The nanobody covers a largely hydrophobic surface of its target, a DUF4280 domain-containing protein from Streptomycetaceae. Most of this surface is made of loops rich in valine and proline, with a helix at one edge.

Target sequence: MGRLVVHGAAVTCSFGQGGPVPLTVLREDATAQGGPIATVADAVPLVNIPSFGVCVSPENPAVNATLESLGVLTPQPCVPVVSGPWEPGSPTVLVAGVPALTDASMCGCVWEGEITIVTAGQVATEVAG

Starting nanobody sequence: QVQLVESGGGLVQAGGSLRLSCAASGSTFSDLVMGWYRQAPGKQRDFLAVIFIGGFTYYADSVKGRFTISRDNAKNTAYLQMNSLKVEDTAVYYCAAFDPNDPLTLYWGQGTQVTVSS

Here is the predicted structure of the unmutated complex.
């Protein structure tokens, strides 16, 4: 169960400090109330998923390096290097053959951040998944 | 304001190599995170590689081992060395810059065409 996610949905990262940021969906193959429907493929760094501001993950090499240079792990700028597509996609709704994104979907960054959807950007359509 | 100009694209045979350059102006280059993306016709712009201020690099799986991102801060230039090119690497290649002090803006170049023939 979950809501379809559209352009402008609010997403967040578990190691981000700046609060939720908007997801960008560039393909307009299908729309719902609120805009173009996102798919599991809408996970391209800085194109679909913007910076979360700063990153505090110890696995981020820039953050880790501050332990030696500054004596304490210190937040560094987020560059959201996303490690894969969103999972899970909708089992029933496809956009151009690609599973639609639901607000239960998650993806990760390469430094172990968990990226999740806080608001789907629309309230009218719920789907399995 | 950051301006980025790509060069070095062109036609190359499969198995060949190209080096792309991205000249930056309008900001302190050594403060920028630099990246390369590409876009084939009808596809979304896709991530290839990033180089951080401290020199850490990361690559998409599709190009890891074949492409190398680098930077020369004295010349305000980022590079993408592309080896073992395949026909599926045909795309417009874009340089991108991210200024951590201006996190709302991702700067793009105009793009340079790379065409890989069989």
């Amino acid at each position: 169960m979950g809501r379809l996610v559209v352009h402008g949905a609010a997403v967040t990262c578990s190691f981000g400090q700046g609060g939720p940021v908007p997801l960008t969906v560039l393909r307009e193959d299908a729309t719902a109330q609120g805009g173009p429907i996102a798919t599991v493929a809408d996970a391209v760094p800085l194109v679909n998923i913007p910076s979360f501001g700063v990153c505090v993950s110890p696995e981020n090499p820039a953050v880790n390096a501050t332990l030696e240079s500054l004596g304490v792990l210190t937040p560094q700028p987020c560059v959201p290097v996303v490690s894969g597509p969103w999972e899970p996609g909708s089992p029933t709704v496809l956009v151009a053959g690609v599973p639609a994104l639901t607000d239960a979907s998650m993806c990760g960054c390469v430094w172990e951040g968990e990226i999740t959807i806080v608001t789907a950007g629309q309230v009218a359509t719920e789907v399995a998944g | 304001q950051v301006q980025l100009v790509e060069s070095g694209g062109g036609l190359v045979q499969a198995g060949g190599s190209l080096r792309l350059s991205c000249a930056a102006s309008g900001s302190t280059f050594s403060d920028l995170v630099m990246g390369w993306y590409r876009q084939a016709p009808g596809k979304q712009r896709d991530f290839l590689a990033v180089i951080f201020i401290g020199g850490f690099t990361y690559y998409a799986d599709s190009v890891k081992g074949r492409f190398t991102i680098s930077r020369d801060n004295a010349k305000n230039t980022a590079y993408l060395q592309m080896n073992s090119l395949k026909v599926e690497d045909t795309a417009v290649y874009y340089c991108a810059a991210f200024d951590p002090n201006d996190p709302l803006t991702l700067y793009w170049g105009q793009g340079t065409q790379v065409t890989v023939s069989s």

Residues are numbered sequentially along each chain, not by an antibody scheme. All structures and binding changes here come from computer prediction, with nothing measured. Each trial mutates the incumbent, the best nanobody so far, and is compared with it.

## Trial 1: V50S, F56L, L106Y

In CDR2, V50 grazes target V81 and F56 lies against target P61 and W111. L106 in CDR3 meets target L46. With all three mutated, predicted binding is much weaker. The variant has no reliable pose, so its contacts cannot be read, and the starting design remains the incumbent.

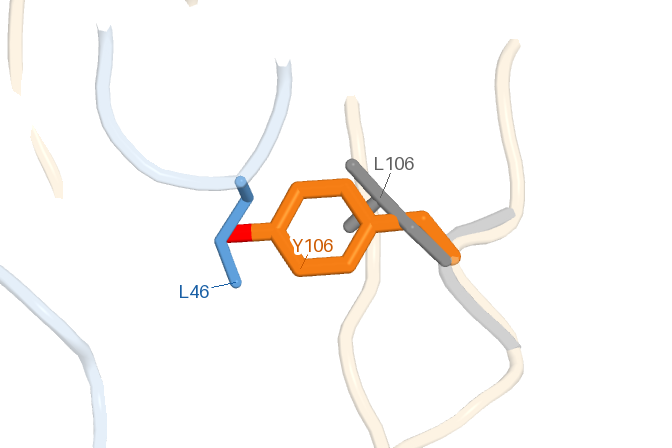
L106Y beside target L46, with the variant laid onto the earlier pose (old side chain gray, new one orange, target residues blue). Only one of the repeated predictions is pictured each time, with dashes for its possible hydrogen bonds; a bond that most other predictions lack is treated as absent in the text.

## Trial 2: F52W, Y58D, F98S

These mutations replace three aromatics: CDR2's F52 on target V79 and W111, CDR2's Y58 on target V81 and V110, and CDR3's F98 on target S51 and V79. The variant ranks far worse and cannot be placed with confidence. Swapping two rings for small polar groups plausibly strips away hydrophobic packing, though the bulkier tryptophan may also contribute.

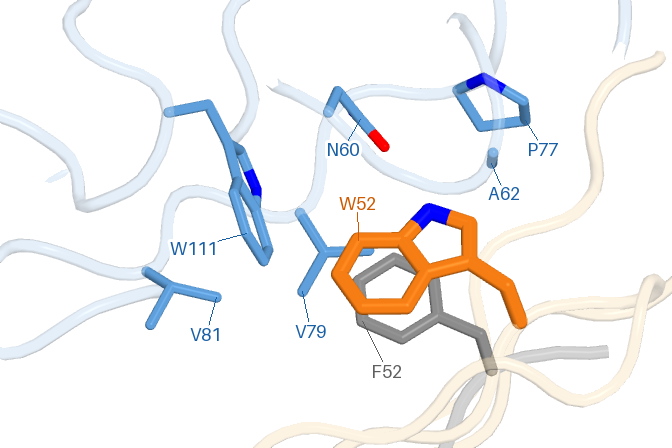
F52W among target A62, V79, V81 and W111.

## Trial 3: Y58L, F98V, L106G

Y58 and F98 become aliphatic, giving up the rings that cover target V81, V110, S51 and V79, while L106 loses the side chain that reaches target L46. The set is predicted to diminish binding sharply, and no dependable pose emerges. Shrinking all three may leave too little surface in contact.

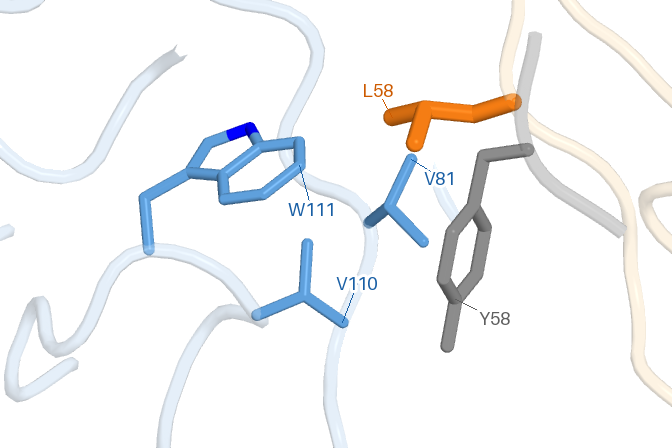
Y58L with target V81, V110 and W111.

## Trial 4: M34I, I53L, F98L

Neither M34 in CDR1 nor I53 in CDR2 touches the target consistently, whereas F98 rests on target S51 and V79. Together the mutations are predicted to boost binding, and all three enter the incumbent.

I34 still makes no lasting contact, L53 brushes target P77, and L98 meets target L46. Elsewhere, the nanobody's V33 moves from target V79 to P77, its V50 takes up target V79, and its F47 gains target V81. Removing the ring at 98 may let the surfaces settle together differently, but that mutation is not tested alone.

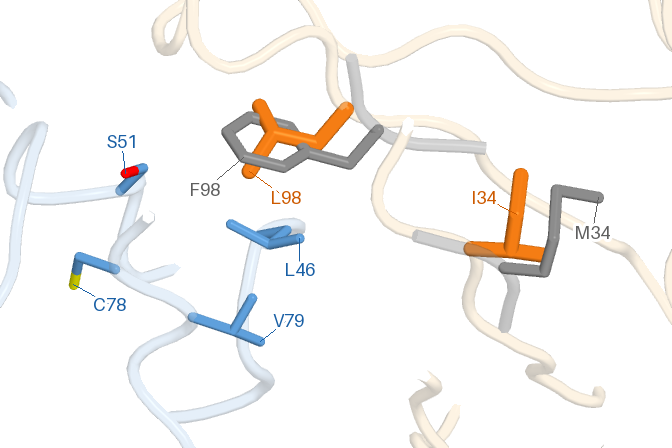
F98L and M34I, with target L46, S51, C78 and V79.

## Trial 5: F56Y

F56, which now lies on target helix residues P61, A62 and A65, gains a hydroxyl. Predicted binding is essentially unchanged, and the incumbent keeps F56. The tyrosine retains target A62 and A65 but loses P61, and its hydroxyl appears to bring no net benefit.

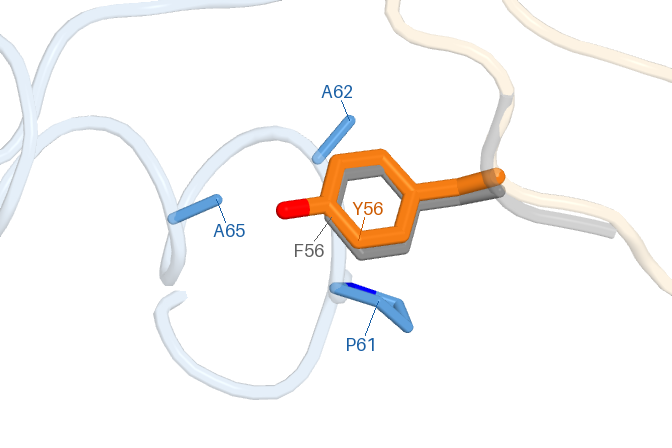
F56Y against target P61, A62 and A65.

## Trial 6: F52Y, L98F, L106I

F52 sits among target A62, V79 and W111, while L98 and L106 both touch target L46. Mutating the three gives much weaker predicted binding.

Y52 hydrogen-bonds to target W111 and the backbone of target V79, but loses its packing on A62 and W111. I106 keeps target L46, and F98 returns to target S51 and V79. The nanobody's V33 and V50 also lose the contacts gained in trial 4, suggesting that the ring at 98 restores the earlier arrangement. The new hydrogen bonds do not rescue the combination.

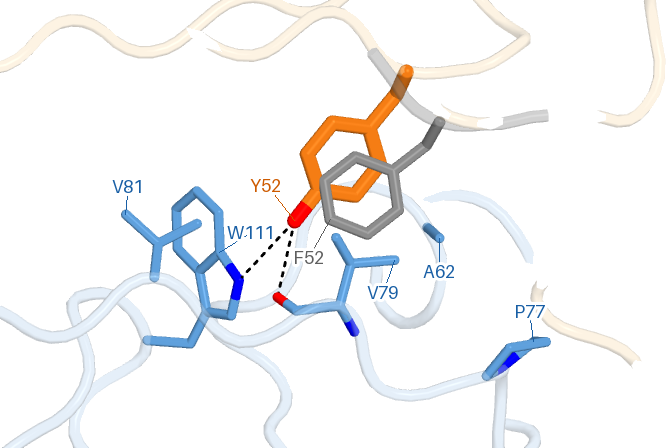
F52Y with target A62, V79, V81 and W111.

## Trial 7: Y58F

Y58 packs against target V81, V110 and W111, and this mutation removes only its hydroxyl. The variant ranks worse. Phenylalanine touches the same residues, so the contacts do not explain the loss, but the hydroxyl seems to matter.

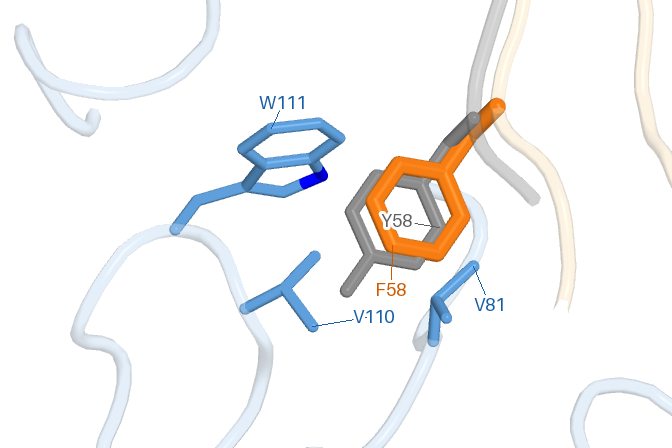
Y58F beside target V81, V110 and W111.

## Trial 8: V50T, L53F, F56L

All three sites are in CDR2: V50 on target V79, L53 just reaching target P77, and F56 on target P61, A62 and A65. The mutations are predicted to diminish binding greatly, leaving the pose uncertain. Threonine may put a hydroxyl in a hydrophobic spot, although F56L, shared with trial 1, is also a suspect.

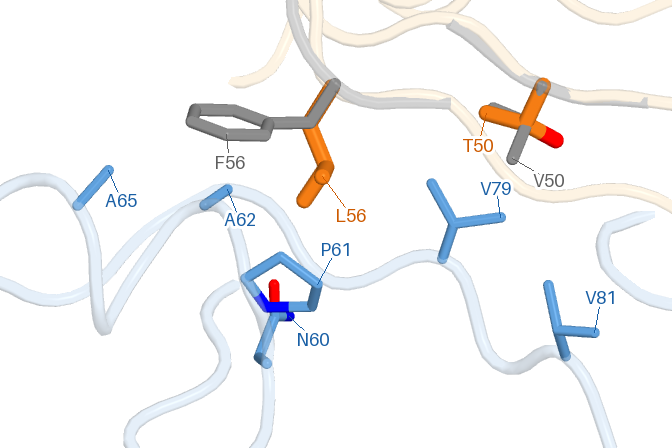
F56L and V50T laid onto the earlier pose, near target P61, A62, A65, V79 and V81.

## Trial 9: F56L, Y58H, L106F

Here F56 comes from the target helix, Y58 from the patch of target V81, V110 and W111, and L106 from beside target L46. Predicted binding is far weaker, with no trustworthy pose. Histidine is smaller and more polar than tyrosine and may cover that patch poorly, but its effect cannot be separated from the others.

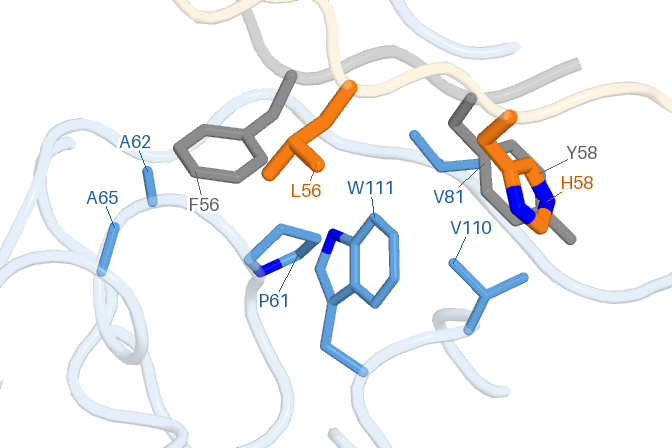
Y58H and F56L with target P61, A62, A65, V81, V110 and W111.

## Trial 10: L53Q, Y58R, P103F

L53 lightly touches target P77, Y58 covers target V81, V110 and W111, and P103 in CDR3 sits against target G53. The triple mutant ranks much worse.

Q53 still skims target P77, but R58 keeps only target W111 and F103 makes no stable contact. The nanobody's L98 also loses target L46. Packing lost in both CDR2 and CDR3 is the likely cause.

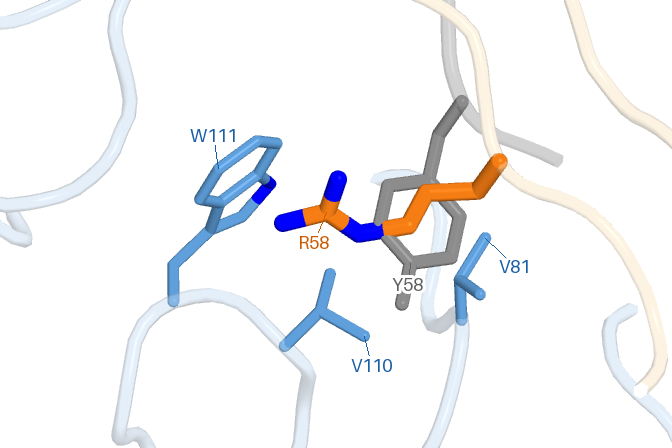
Y58R near target V81, V110 and W111.

## Trial 11: L98H

Histidine replaces the leucine that packs against target L46. This single mutation is predicted to diminish binding severely, and the complex no longer has a credible pose. A polar ring probably suits these hydrophobic surroundings poorly.

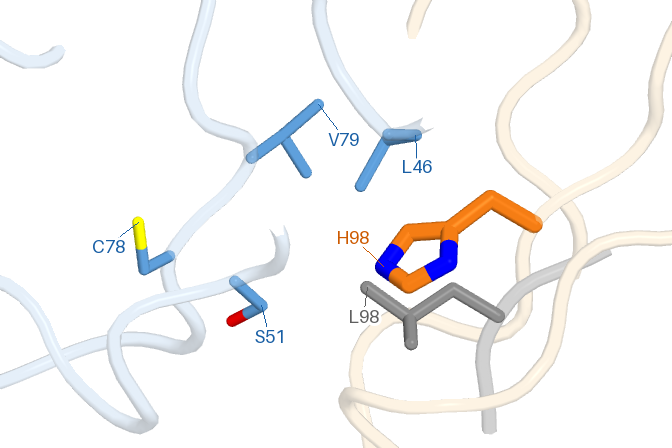
L98H with target L46, S51, C78 and V79.

## Trial 12: L98W

The same leucine, next to target L46, becomes tryptophan. Predicted binding is weaker. W98 spreads across target L46, S51, P77, C78 and V79, yet the nanobody's V33 slips from target P77 back to V79, its V50 loses target V79, and its F56 loses target A65. As with phenylalanine, a large ring here seems to gain contacts at its neighbors' expense.

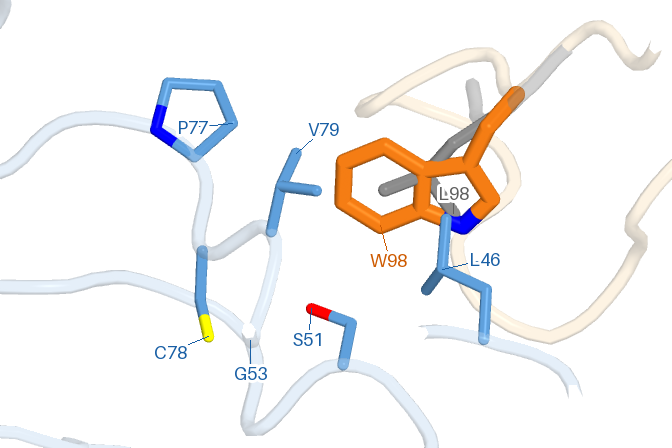
L98W among target L46, S51, P77, C78 and V79.

## Trial 13: F56S, P100L, L104A

F56 lies on the target helix, and in CDR3, P100 meets target P77 and L104 meets target V21. The variant ranks far worse and lacks a well-defined pose. Trimming two hydrophobic side chains while removing a proline's backbone restraint could weaken several parts of the interface at once.

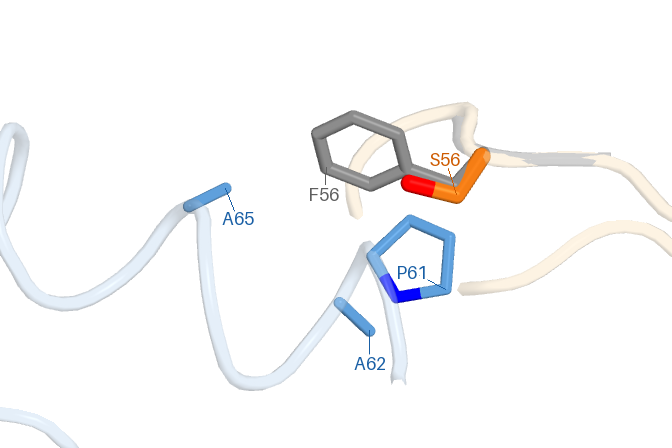
F56S laid onto the earlier pose, beside target P61, A62 and A65.

## Trial 14: F56P

Proline takes the place of the ring lying on target P61, A62 and A65. The mutation is predicted to boost binding greatly and joins the incumbent.

P56 keeps target P61 and A62 and gives up A65, so added contact does not account for the gain. Proline restricts the backbone and may hold the CDR2 turn in a shape that fits the helix.

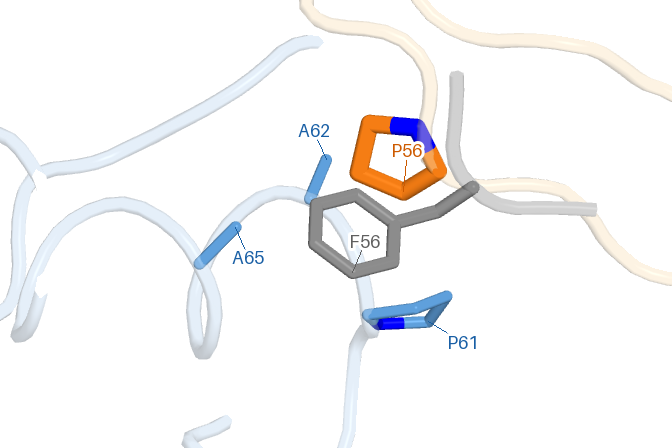
F56P against target P61, A62 and A65.

## Trial 15: P100K, L104F, L106D

These CDR3 mutations replace P100 on target P77, L104 on target V21 and P50, and L106 on target L46. Predicted binding is stronger, and all three are carried forward.

F104 reaches target G18, V21, F52 and G53, while K100 and D106 only graze target P77 and L46, respectively. The nanobody also gains packing of Y37 on target P45, R45 on target V47, and L53 on target P77. The broad ring at 104 is a plausible source of the gain, since glycines let it approach the backbone closely, but no variant isolates it.

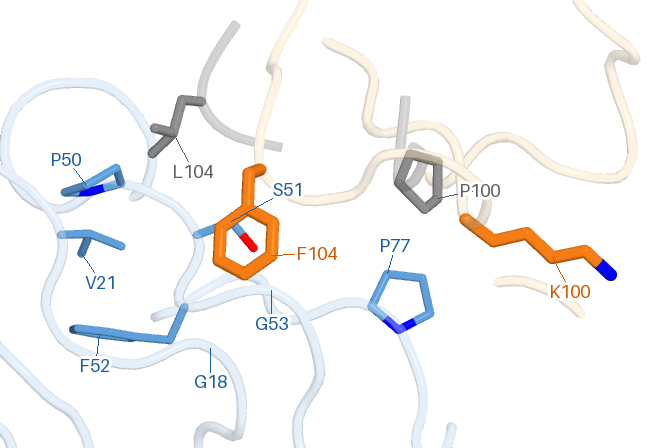
L104F and P100K with target G18, V21, F52, G53 and P77.

## Trial 16: V33K, P56L, D106Y

V33 in CDR1 packs against target P77, P56 meets target P61 and A62, and D106 is barely in contact with target L46. The variant ranks much worse, with no reliable placement. Losing the proline probably costs something, and lysine may be too long and charged for the site at 33.

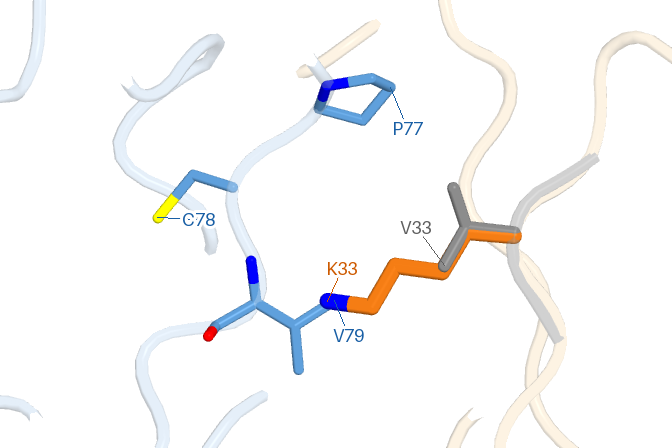
V33K laid onto the earlier pose, near target P77, C78 and V79.

## Trial 17: F52Y, P56E, D106S

F52 contacts target A62, V79 and W111, P56 sits on target P61 and A62, and D106 skims target L46. Predicted binding stays about level, and the incumbent stands.

Y52 keeps target A62, loses V79 and hydrogen-bonds to W111. E56 lies along target P61, A62 and A65, and S106 packs on target L46. Gains and losses may cancel, but in this combination neither phenylalanine at 52 nor proline at 56 is essential.

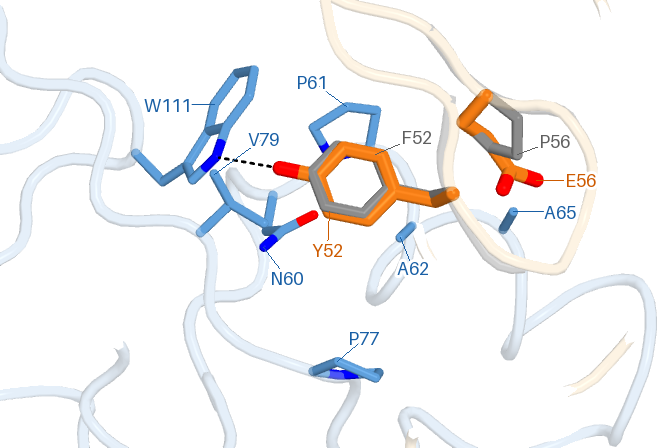
F52Y and P56E with target P61, A62, A65, V79 and W111.

## What the target wants

The best design overall comes from trial 15 and carries M34I, I53L, F56P, F98L, P100K, L104F and L106D. It ranks far better than the start, with a confidently predicted interface.

Final nanobody sequence: QVQLVESGGGLVQAGGSLRLSCAASGSTFSDLVIGWYRQAPGKQRDFLAVIFLGGPTYYADSVKGRFTISRDNAKNTAYLQMNSLKVEDTAVYYCAALDKNDPFTDYWGQGTQVTVSS

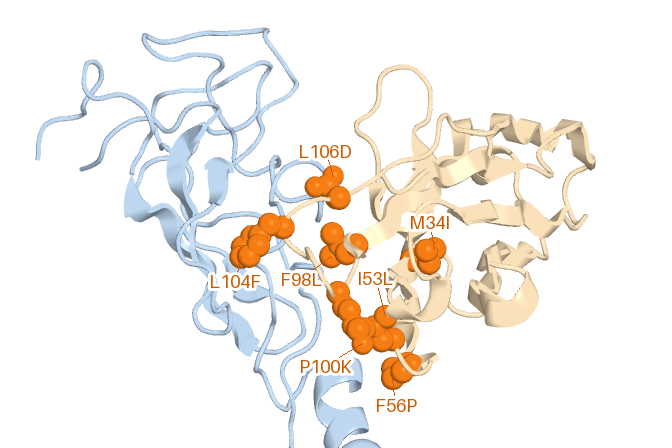
The final complex, with the target pale blue, the nanobody pale orange and the mutated side chains as orange spheres.

The predictions favor a mostly hydrophobic face. The nanobody's framework residues Y37, R45, F47 and W108 cover the target's V44 to V47 loop, with Y37 hydrogen-bonding to the backbone of target P45. None of these is varied.

In CDR2, the predictions favor an aromatic at 52 near target W111 and tyrosine at 58 over target V81, V110 and W111, where even phenylalanine ranks worse. Proline at 56, against the helix, gives the clearest single predicted gain. Nonpolar V33 and L53 pack on target P77.

In CDR3, they favor leucine at 98 beside target L46 and, less certainly, P103 and F104 near target G53. Positions 100 and 106 can carry charge, at least alongside F104.

The predictions argue against polar or bulky rings at 98 and against replacing Y58. Leucine at 56 appears only in variants that rank far worse, though always with other mutations. Extra contacts or hydrogen bonds from one side chain are a poor guide when its neighbors lose their packing.